The target is the putative neck protein, type 1.

Target sequence: MVEDNNNLPEAKEALETGLTDGIEKLHRLCLRRLVRNMSDGKDALGNPWEPLKASTIRAKGSDTPLIDDSRLITNINVASEMNRKTKTSVIGTNLDYAKHHEYGAPEAGIPRRPIFGPVARLADKKASEVLGEEIALKLDEAEV

Starting minibinder sequence: MKYSYYIFAYDEDGKVKLVGSRQIELDPDDEESAEKEVEEAVEEAKKKHPNSTIFVTIMKIHFN

Predicted structure:
Amino acid sequence: MVEDNNNLPEAKEALETGLTDGIEKLHRLCLRRLVRNMSDGKDALGNPWEPLKASTIRAKGSDTPLIDDSRLITNINVASEMNRKTKTSVIGTNLDYAKHHEYGAPEAGIPRRPIFGPVARLADKKASEVLGEEIALKLDEAEV
Amino acid sequence: MKYSYYIFAYDEDGKVKLVGSRQIELDPDDEESAEKEVEEAVEEAKKKHPNSTIFVTIMKIHFN
């Protein structure tokens, strides 16, 4: 069904509200998947990270923690925000070692475990569905 | 910082379609130039889709 341009102001308001609600849903989807998959040892697309094996420890007399996933997950939840006025999702962390996981840090014995790149790709894959469904909902509500 | 933007078109059939996107790796101090790029991309999308309403959303991924 093709809508009449005569209704553009009401349609624009519903589209804007639906877009805002849609990006917030996308933000929450991406953030929850990121955090859950870090706990599961997977990226946000569901691909398993490379396993850390006991054989990667070079000094058997040293038990050095490699990753504090709890600290990183907590910071991601605090540093991330959704701004409804600017329709902007921010997902991230202020912890400076996140870069080492995203790209790997061979000198520190850290394999590459991308955390954030897959989140951007997940958002790209889901954006049309999530936003389209929410916008359609708001357009339907406005016509009722 | 990864600065991602997604440009959508709402067409006359009532469908929302992703018509453009880009992921930019930038220093946080350069965020203003990314915002200008987004404005230019939106204007280009309006030219390519003159019968559609064009919307943009931004997702920032910040890590150090």

Every structure and outcome here is a computed prediction, and none has been tested in the laboratory.

## Round 1: K17Y

K17Y leaves the modelled interaction essentially unchanged. Neither lysine nor tyrosine at this position on the binder's second strand makes lasting contact with the target, which probably explains the indifference. The starting sequence remains the working design.

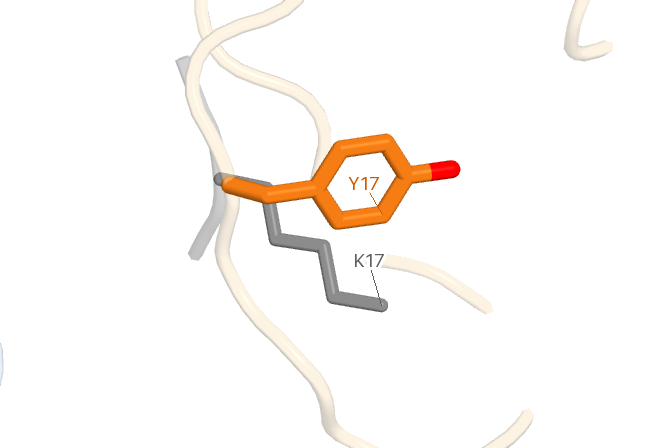
K17Y, with the old binder laid onto the new pose, the old side chain gray and the new orange; target residues are blue in close-ups, but none is near enough here. Here and below, any dashes link polar atoms that lie close in one sampled model; the discussion ignores those that don't recur across predictions.

## Round 2: K60P

K60P brings a predicted loss and is dropped. Lys60, on the binder's third strand, touches target Thr88 and Val90 and forms backbone hydrogen bonds with target Ser89 and Ile91. The variant cannot be placed reliably, so its contacts are unknown. Proline lacks an amide hydrogen and restricts the backbone, so it likely disrupts this strand pairing.

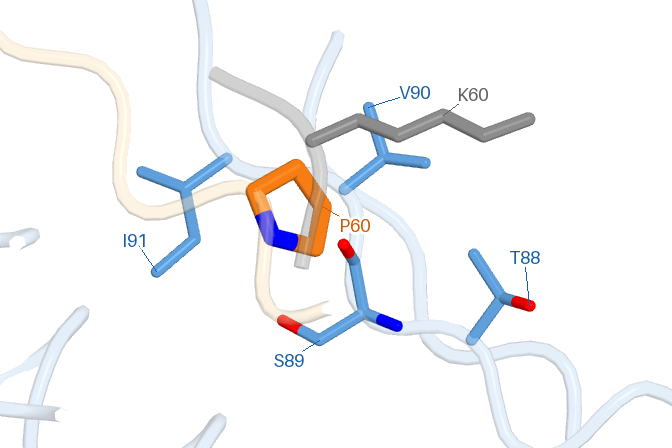
K60P laid onto the earlier design's pose, beside target Thr88, Ser89, Val90 and Ile91.

## Round 3: F63I

With F63I, predicted binding stays about level. Phe63, in the binder's terminal loop, rests against target Lys99, Glu102, Tyr103 and Phe116. Isoleucine keeps these partners and adds target Ala98, while binder Asn64 trades its backbone bond to Lys99 for contact with target Asn94. An aromatic ring seems unnecessary here, but the working design keeps Phe63.

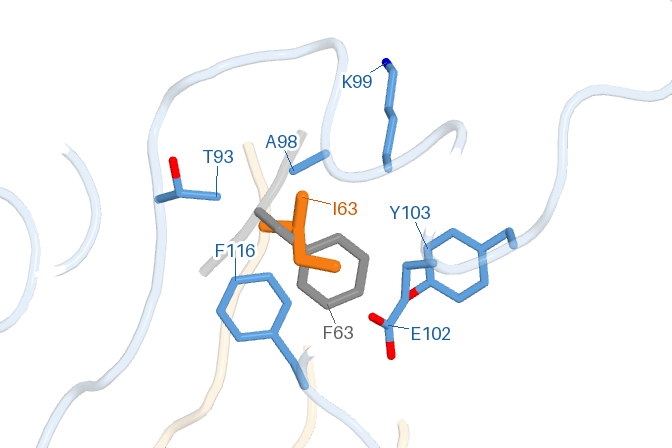
F63I among target Ala98, Lys99, Glu102, Tyr103 and Phe116.

## Round 4: Y10L

Y10L produces a large predicted gain and enters the working design. On the binder's first strand, Tyr10 touches target Leu15 and Leu139, whereas leucine settles against target Leu8, Ala11, Lys12 and Leu15. A smaller side chain without a hydroxyl may fit this largely nonpolar helical surface better.

Other contacts shift too: binder Lys2 reaches target Ala120 and forms a salt bridge with Asp124, binder Tyr6 meets target Leu131, and binder Lys60 leaves target Thr88. Some of the benefit may therefore come from the whole sheet seating differently.

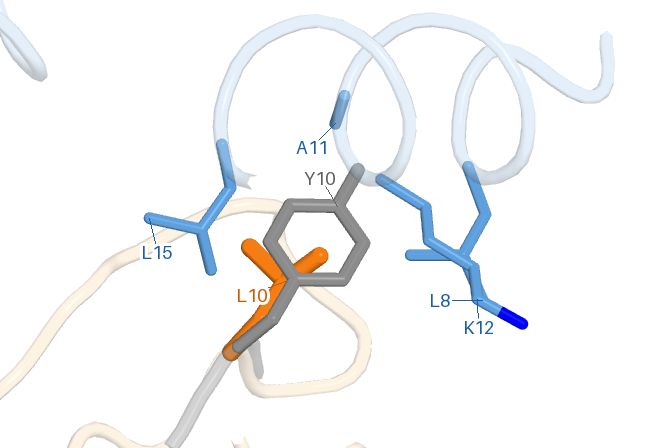
Y10L, with the old binder laid onto the new pose, near target Leu8, Ala11, Lys12 and Leu15.

## Round 5: F55E/T57V

The modelled interaction gets stronger with F55E/T57V, and both third-strand mutations are carried forward. Binder Phe55 lies against target Lys12, Leu15, Glu16 and Leu19. Glutamate keeps the leucine contacts and forms a salt bridge with target Lys87, although it sits near the like charge of Glu16.

Binder Thr57 touches target Leu19 and Lys87. Valine, similar in shape but with a methyl replacing the hydroxyl, also reaches target Ile23 and Leu131. Elsewhere, binder Tyr6 gains a hydrogen bond to target Asp124. The salt bridge or the better hydrophobic match could each help, and this round cannot separate them.

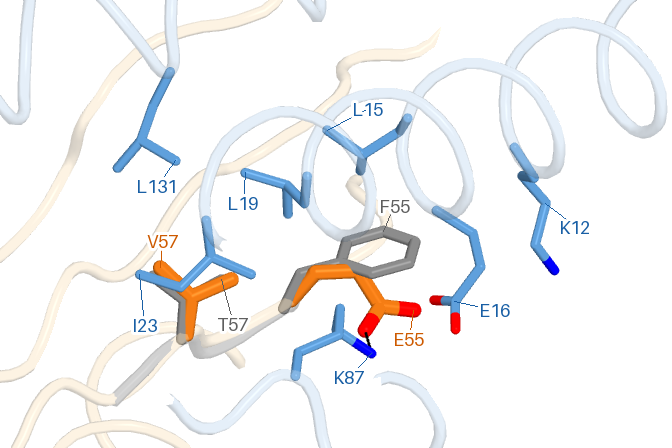
F55E/T57V with target Leu15, Glu16, Leu19, Ile23, Lys87 and Leu131.

## Round 6: K60V

K60V makes no appreciable difference to the prediction and is not kept. Like lysine, the binder's valine touches target Val90 and holds the backbone bonds to Ser89 and Ile91. Taken with the proline result, this suggests that the position needs a backbone able to pair more than it needs a positive charge.

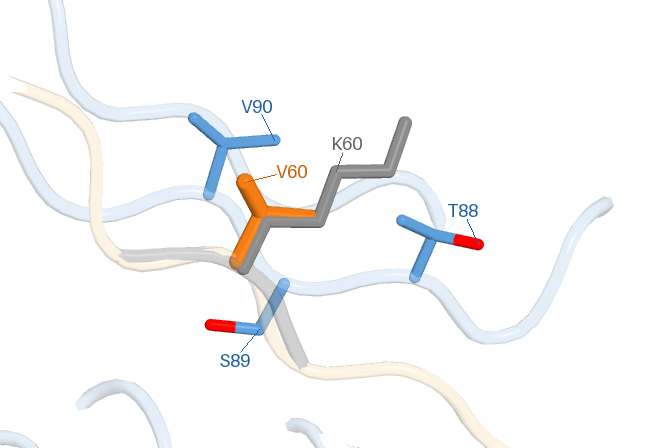
K60V alongside target Thr88, Ser89 and Val90.

## Round 7: F8L

F8L weakens the modelled interaction, so Phe8 stays. From the binder's first strand, its ring spans target Leu19, Leu131 and Ile135, while leucine reaches only Leu19. Binder Tyr6 also loses its hydrogen bond to target Asp124, though binder Met59 picks up target Ala123. Hydrophobic character alone appears insufficient, and the ring's reach is probably what bridges these helical residues.

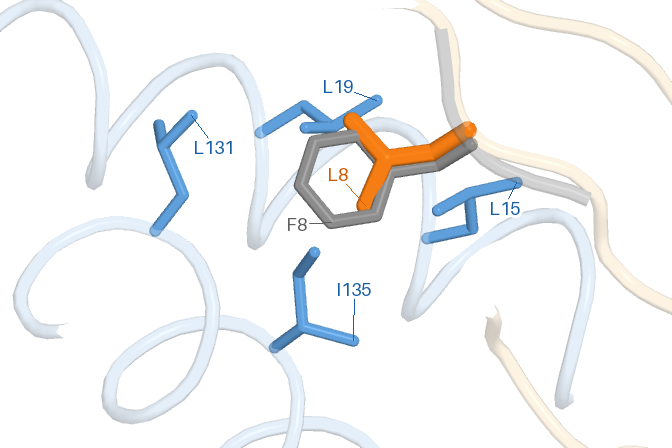
F8L facing target Leu15, Leu19, Leu131 and Ile135.

## Round 8: K2F

K2F gives a predicted gain and joins the working design. By this stage Lys2, on the binder's first strand, touches target Ala120 but no longer has its salt bridge to Asp124. Phenylalanine covers both Gly117 and Ala120 of the target, small residues that plausibly leave a flat stretch of helix for a ring to lie on.

Binder Gln23 also gains contact with Ala120, including a hydrogen bond to its backbone, and binder Met59 reaches target His27. These may contribute as well.

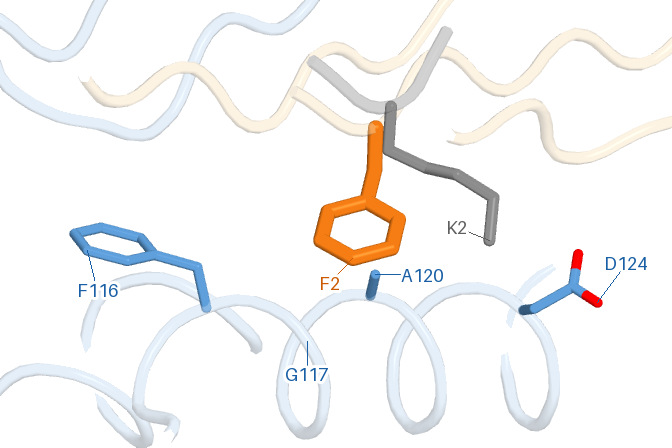
K2F near target Phe116, Gly117, Ala120 and Asp124.

## Round 9: H62L

The prediction holds steady with H62L, and His62 is retained. Either residue at this point on the binder's third strand pairs with target Ile91 and Thr93 through the backbone, which likely makes the side chain secondary. Binder Asn64 loses its hydrogen bonds to target Asn94 and Lys99 at no evident cost.

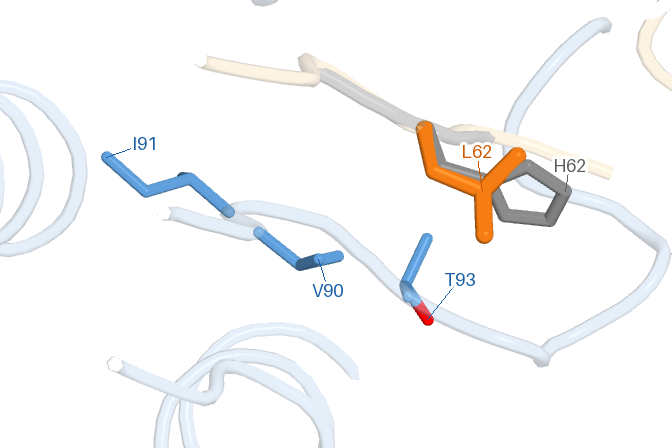
H62L next to target Val90, Ile91 and Thr93.

## Round 10: Y6W/H49Y

Y6W/H49Y yields neither a predicted gain nor a loss, and the pair is set aside. On the binder's first strand, Tyr6 hydrogen-bonds to target Asp124 and touches Ala127 and Leu131. Tryptophan gives up that bond but adds target Leu26, while binder Gln23 loses contact with Asp124. Binder loop position 49 has no lasting target partner in either form. Extra nonpolar contact may offset the lost bond, though neither mutation is tested alone.

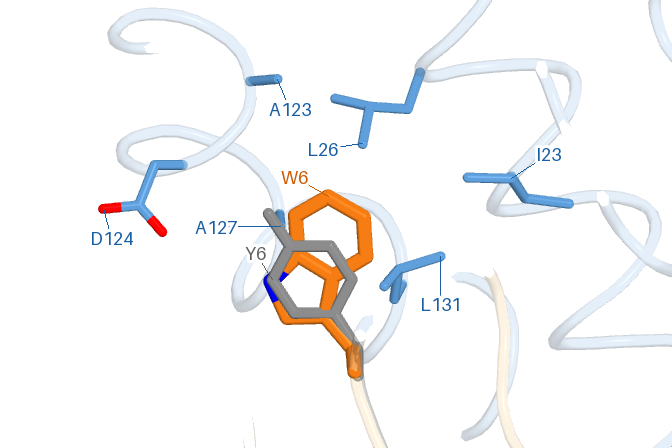
Y6W with target Leu26, Asp124, Ala127 and Leu131.

## Round 11: S52Y

S52Y is neutral in the model and is not adopted. This binder loop position does not engage the target consistently as serine or tyrosine, so the added ring apparently has nothing to work against. The backbone bond between binder Asn64 and target Lys99 disappears again.

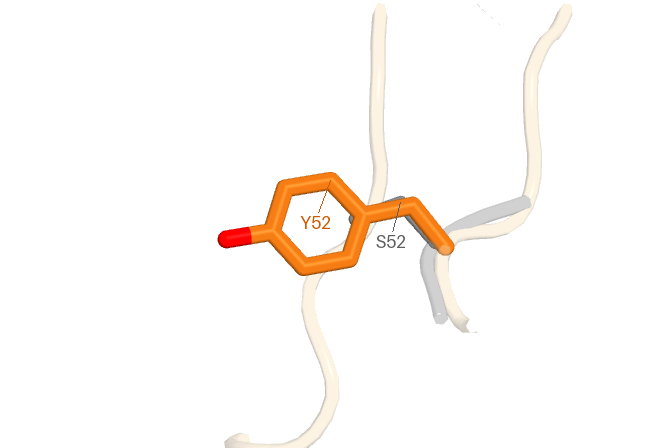
S52Y, with no target residue close enough to draw.

## Round 12: H62Y

After H62Y, the modelled interaction is about as strong as before, so the working design is unchanged. The binder's tyrosine preserves the backbone bonds to target Ile91 and Thr93 and also leans on Thr93 and Asn94. Extra contact with this polar target loop seems to be worth little.

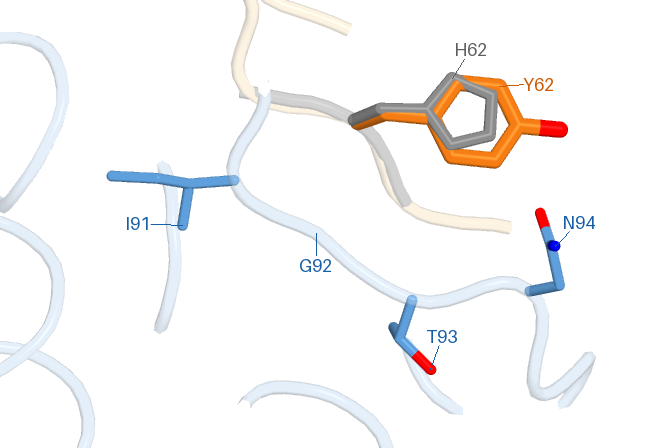
H62Y beside target Ile91, Gly92, Thr93 and Asn94.

## Round 13: V57K

V57K causes a large predicted loss and is rejected. Binder Val57 nestles among target Leu19, Ile23, Lys87 and Leu131. Lysine keeps all but Leu131 and forms a salt bridge with target Glu16. However, target Lys87 loses both its salt bridge to binder Glu55 and its backbone bond to binder Ile58. A long, charged side chain probably suits this mostly hydrophobic site poorly and unsettles the adjacent strand pairing, outweighing the new ion pair.

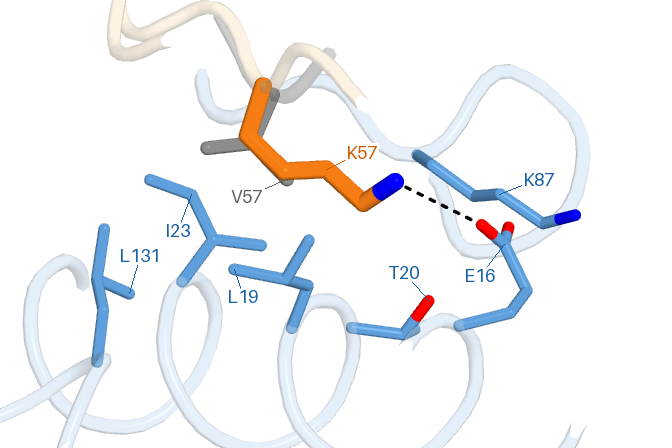
V57K among target Glu16, Leu19, Ile23, Lys87 and Leu131.

## Round 14: V57W/I61F

With V57W/I61F the modelled interaction gets much weaker, and neither mutation is kept. Tryptophan at binder position 57 loses target Leu131 while adding Thr20, Met82 and Thr88. Further along the third strand, binder Ile61 touches target Phe116, Val119 and Ala120, and phenylalanine extends this to Cys30, Ile91 and Ala123.

The broader contacts do not explain the result. Added bulk may keep the strand from seating well, but the blame cannot be assigned to either mutation alone.

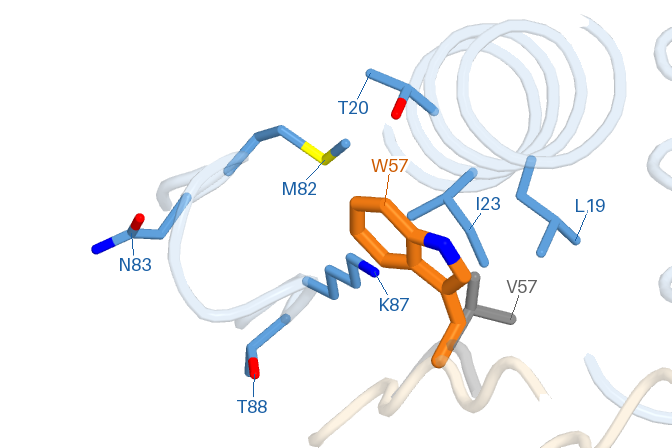
V57W with target Leu19, Thr20, Ile23, Met82, Lys87 and Thr88.

## Round 15: N64D

N64D has little effect on predicted binding, and Asn64 stays. This last binder residue touches target Asp96 and hydrogen-bonds to the backbones of target Asn94 and Lys99. Aspartate simply rests against Lys99, while binder His62 gains contact with target Gly92 and Thr93. As in earlier rounds, the terminal hydrogen bonds look dispensable.

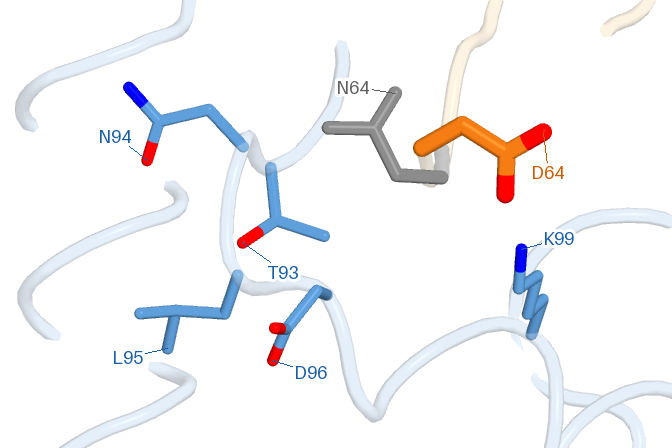
N64D near target Asn94, Asp96 and Lys99.

## Round 16: I61M

I61M comes out about even with the working design in the model and is not carried forward. The binder's methionine retains isoleucine's contacts with target Phe116, Val119 and Ala120 and extends to Cys30 and Ile91, while binder Asn64 loses its bond to target Asn94. The pocket appears to accept a longer, flexible hydrophobic side chain without rewarding it.

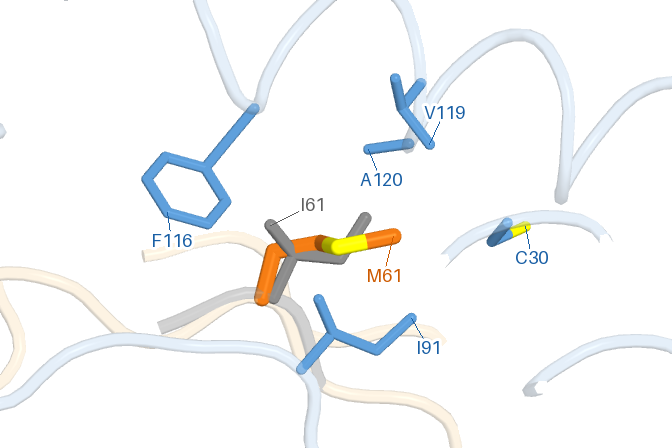
I61M among target Cys30, Ile91, Phe116, Val119 and Ala120.

## The resulting design

The best design in the series carries K2F/Y10L/F55E/T57V. It shows a large predicted gain over the start, and its interface is modelled with confidence.

Final sequence: MFYSYYIFALDEDGKVKLVGSRQIELDPDDEESAEKEVEEAVEEAKKKHPNSTIEVVIMKIHFN

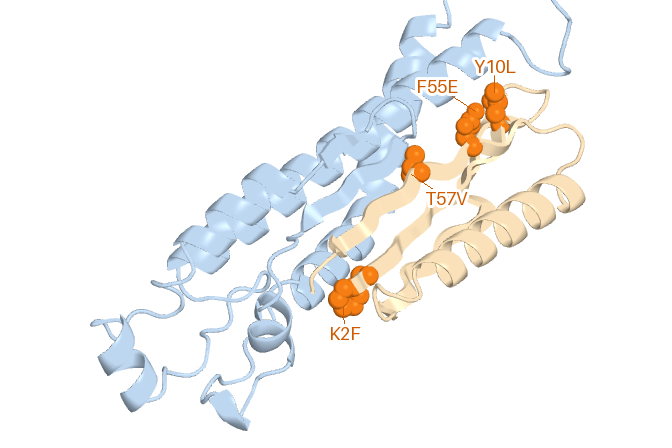
The final complex, with the target pale blue, the binder pale orange and the side chains that differ from the start as orange spheres.

## What this target wants

The predictions favor a binder whose third strand pairs with the target backbone from Lys87 to Thr93, through binder positions 58, 60 and 62. Side chains can vary at 60 and 62, but proline at 60 should be avoided.

Against the target's helices, they favor hydrophobic side chains sized to each site: leucine at binder position 10, phenylalanine at 8 to span target Leu19, Leu131 and Ile135, and phenylalanine at 2 over target Gly117 and Ala120. Compact valine at binder position 57 is favored together with glutamate at 55, which pairs with target Lys87. Binder position 61 accepts isoleucine or methionine, and 63 accepts phenylalanine or isoleucine.

The predictions argue against shrinking binder Phe8 to leucine, placing lysine at 57, or putting large aromatics at 57 and 61 together. They show no benefit from tyrosines away from the interface, and added contacts alone do not ensure a predicted gain.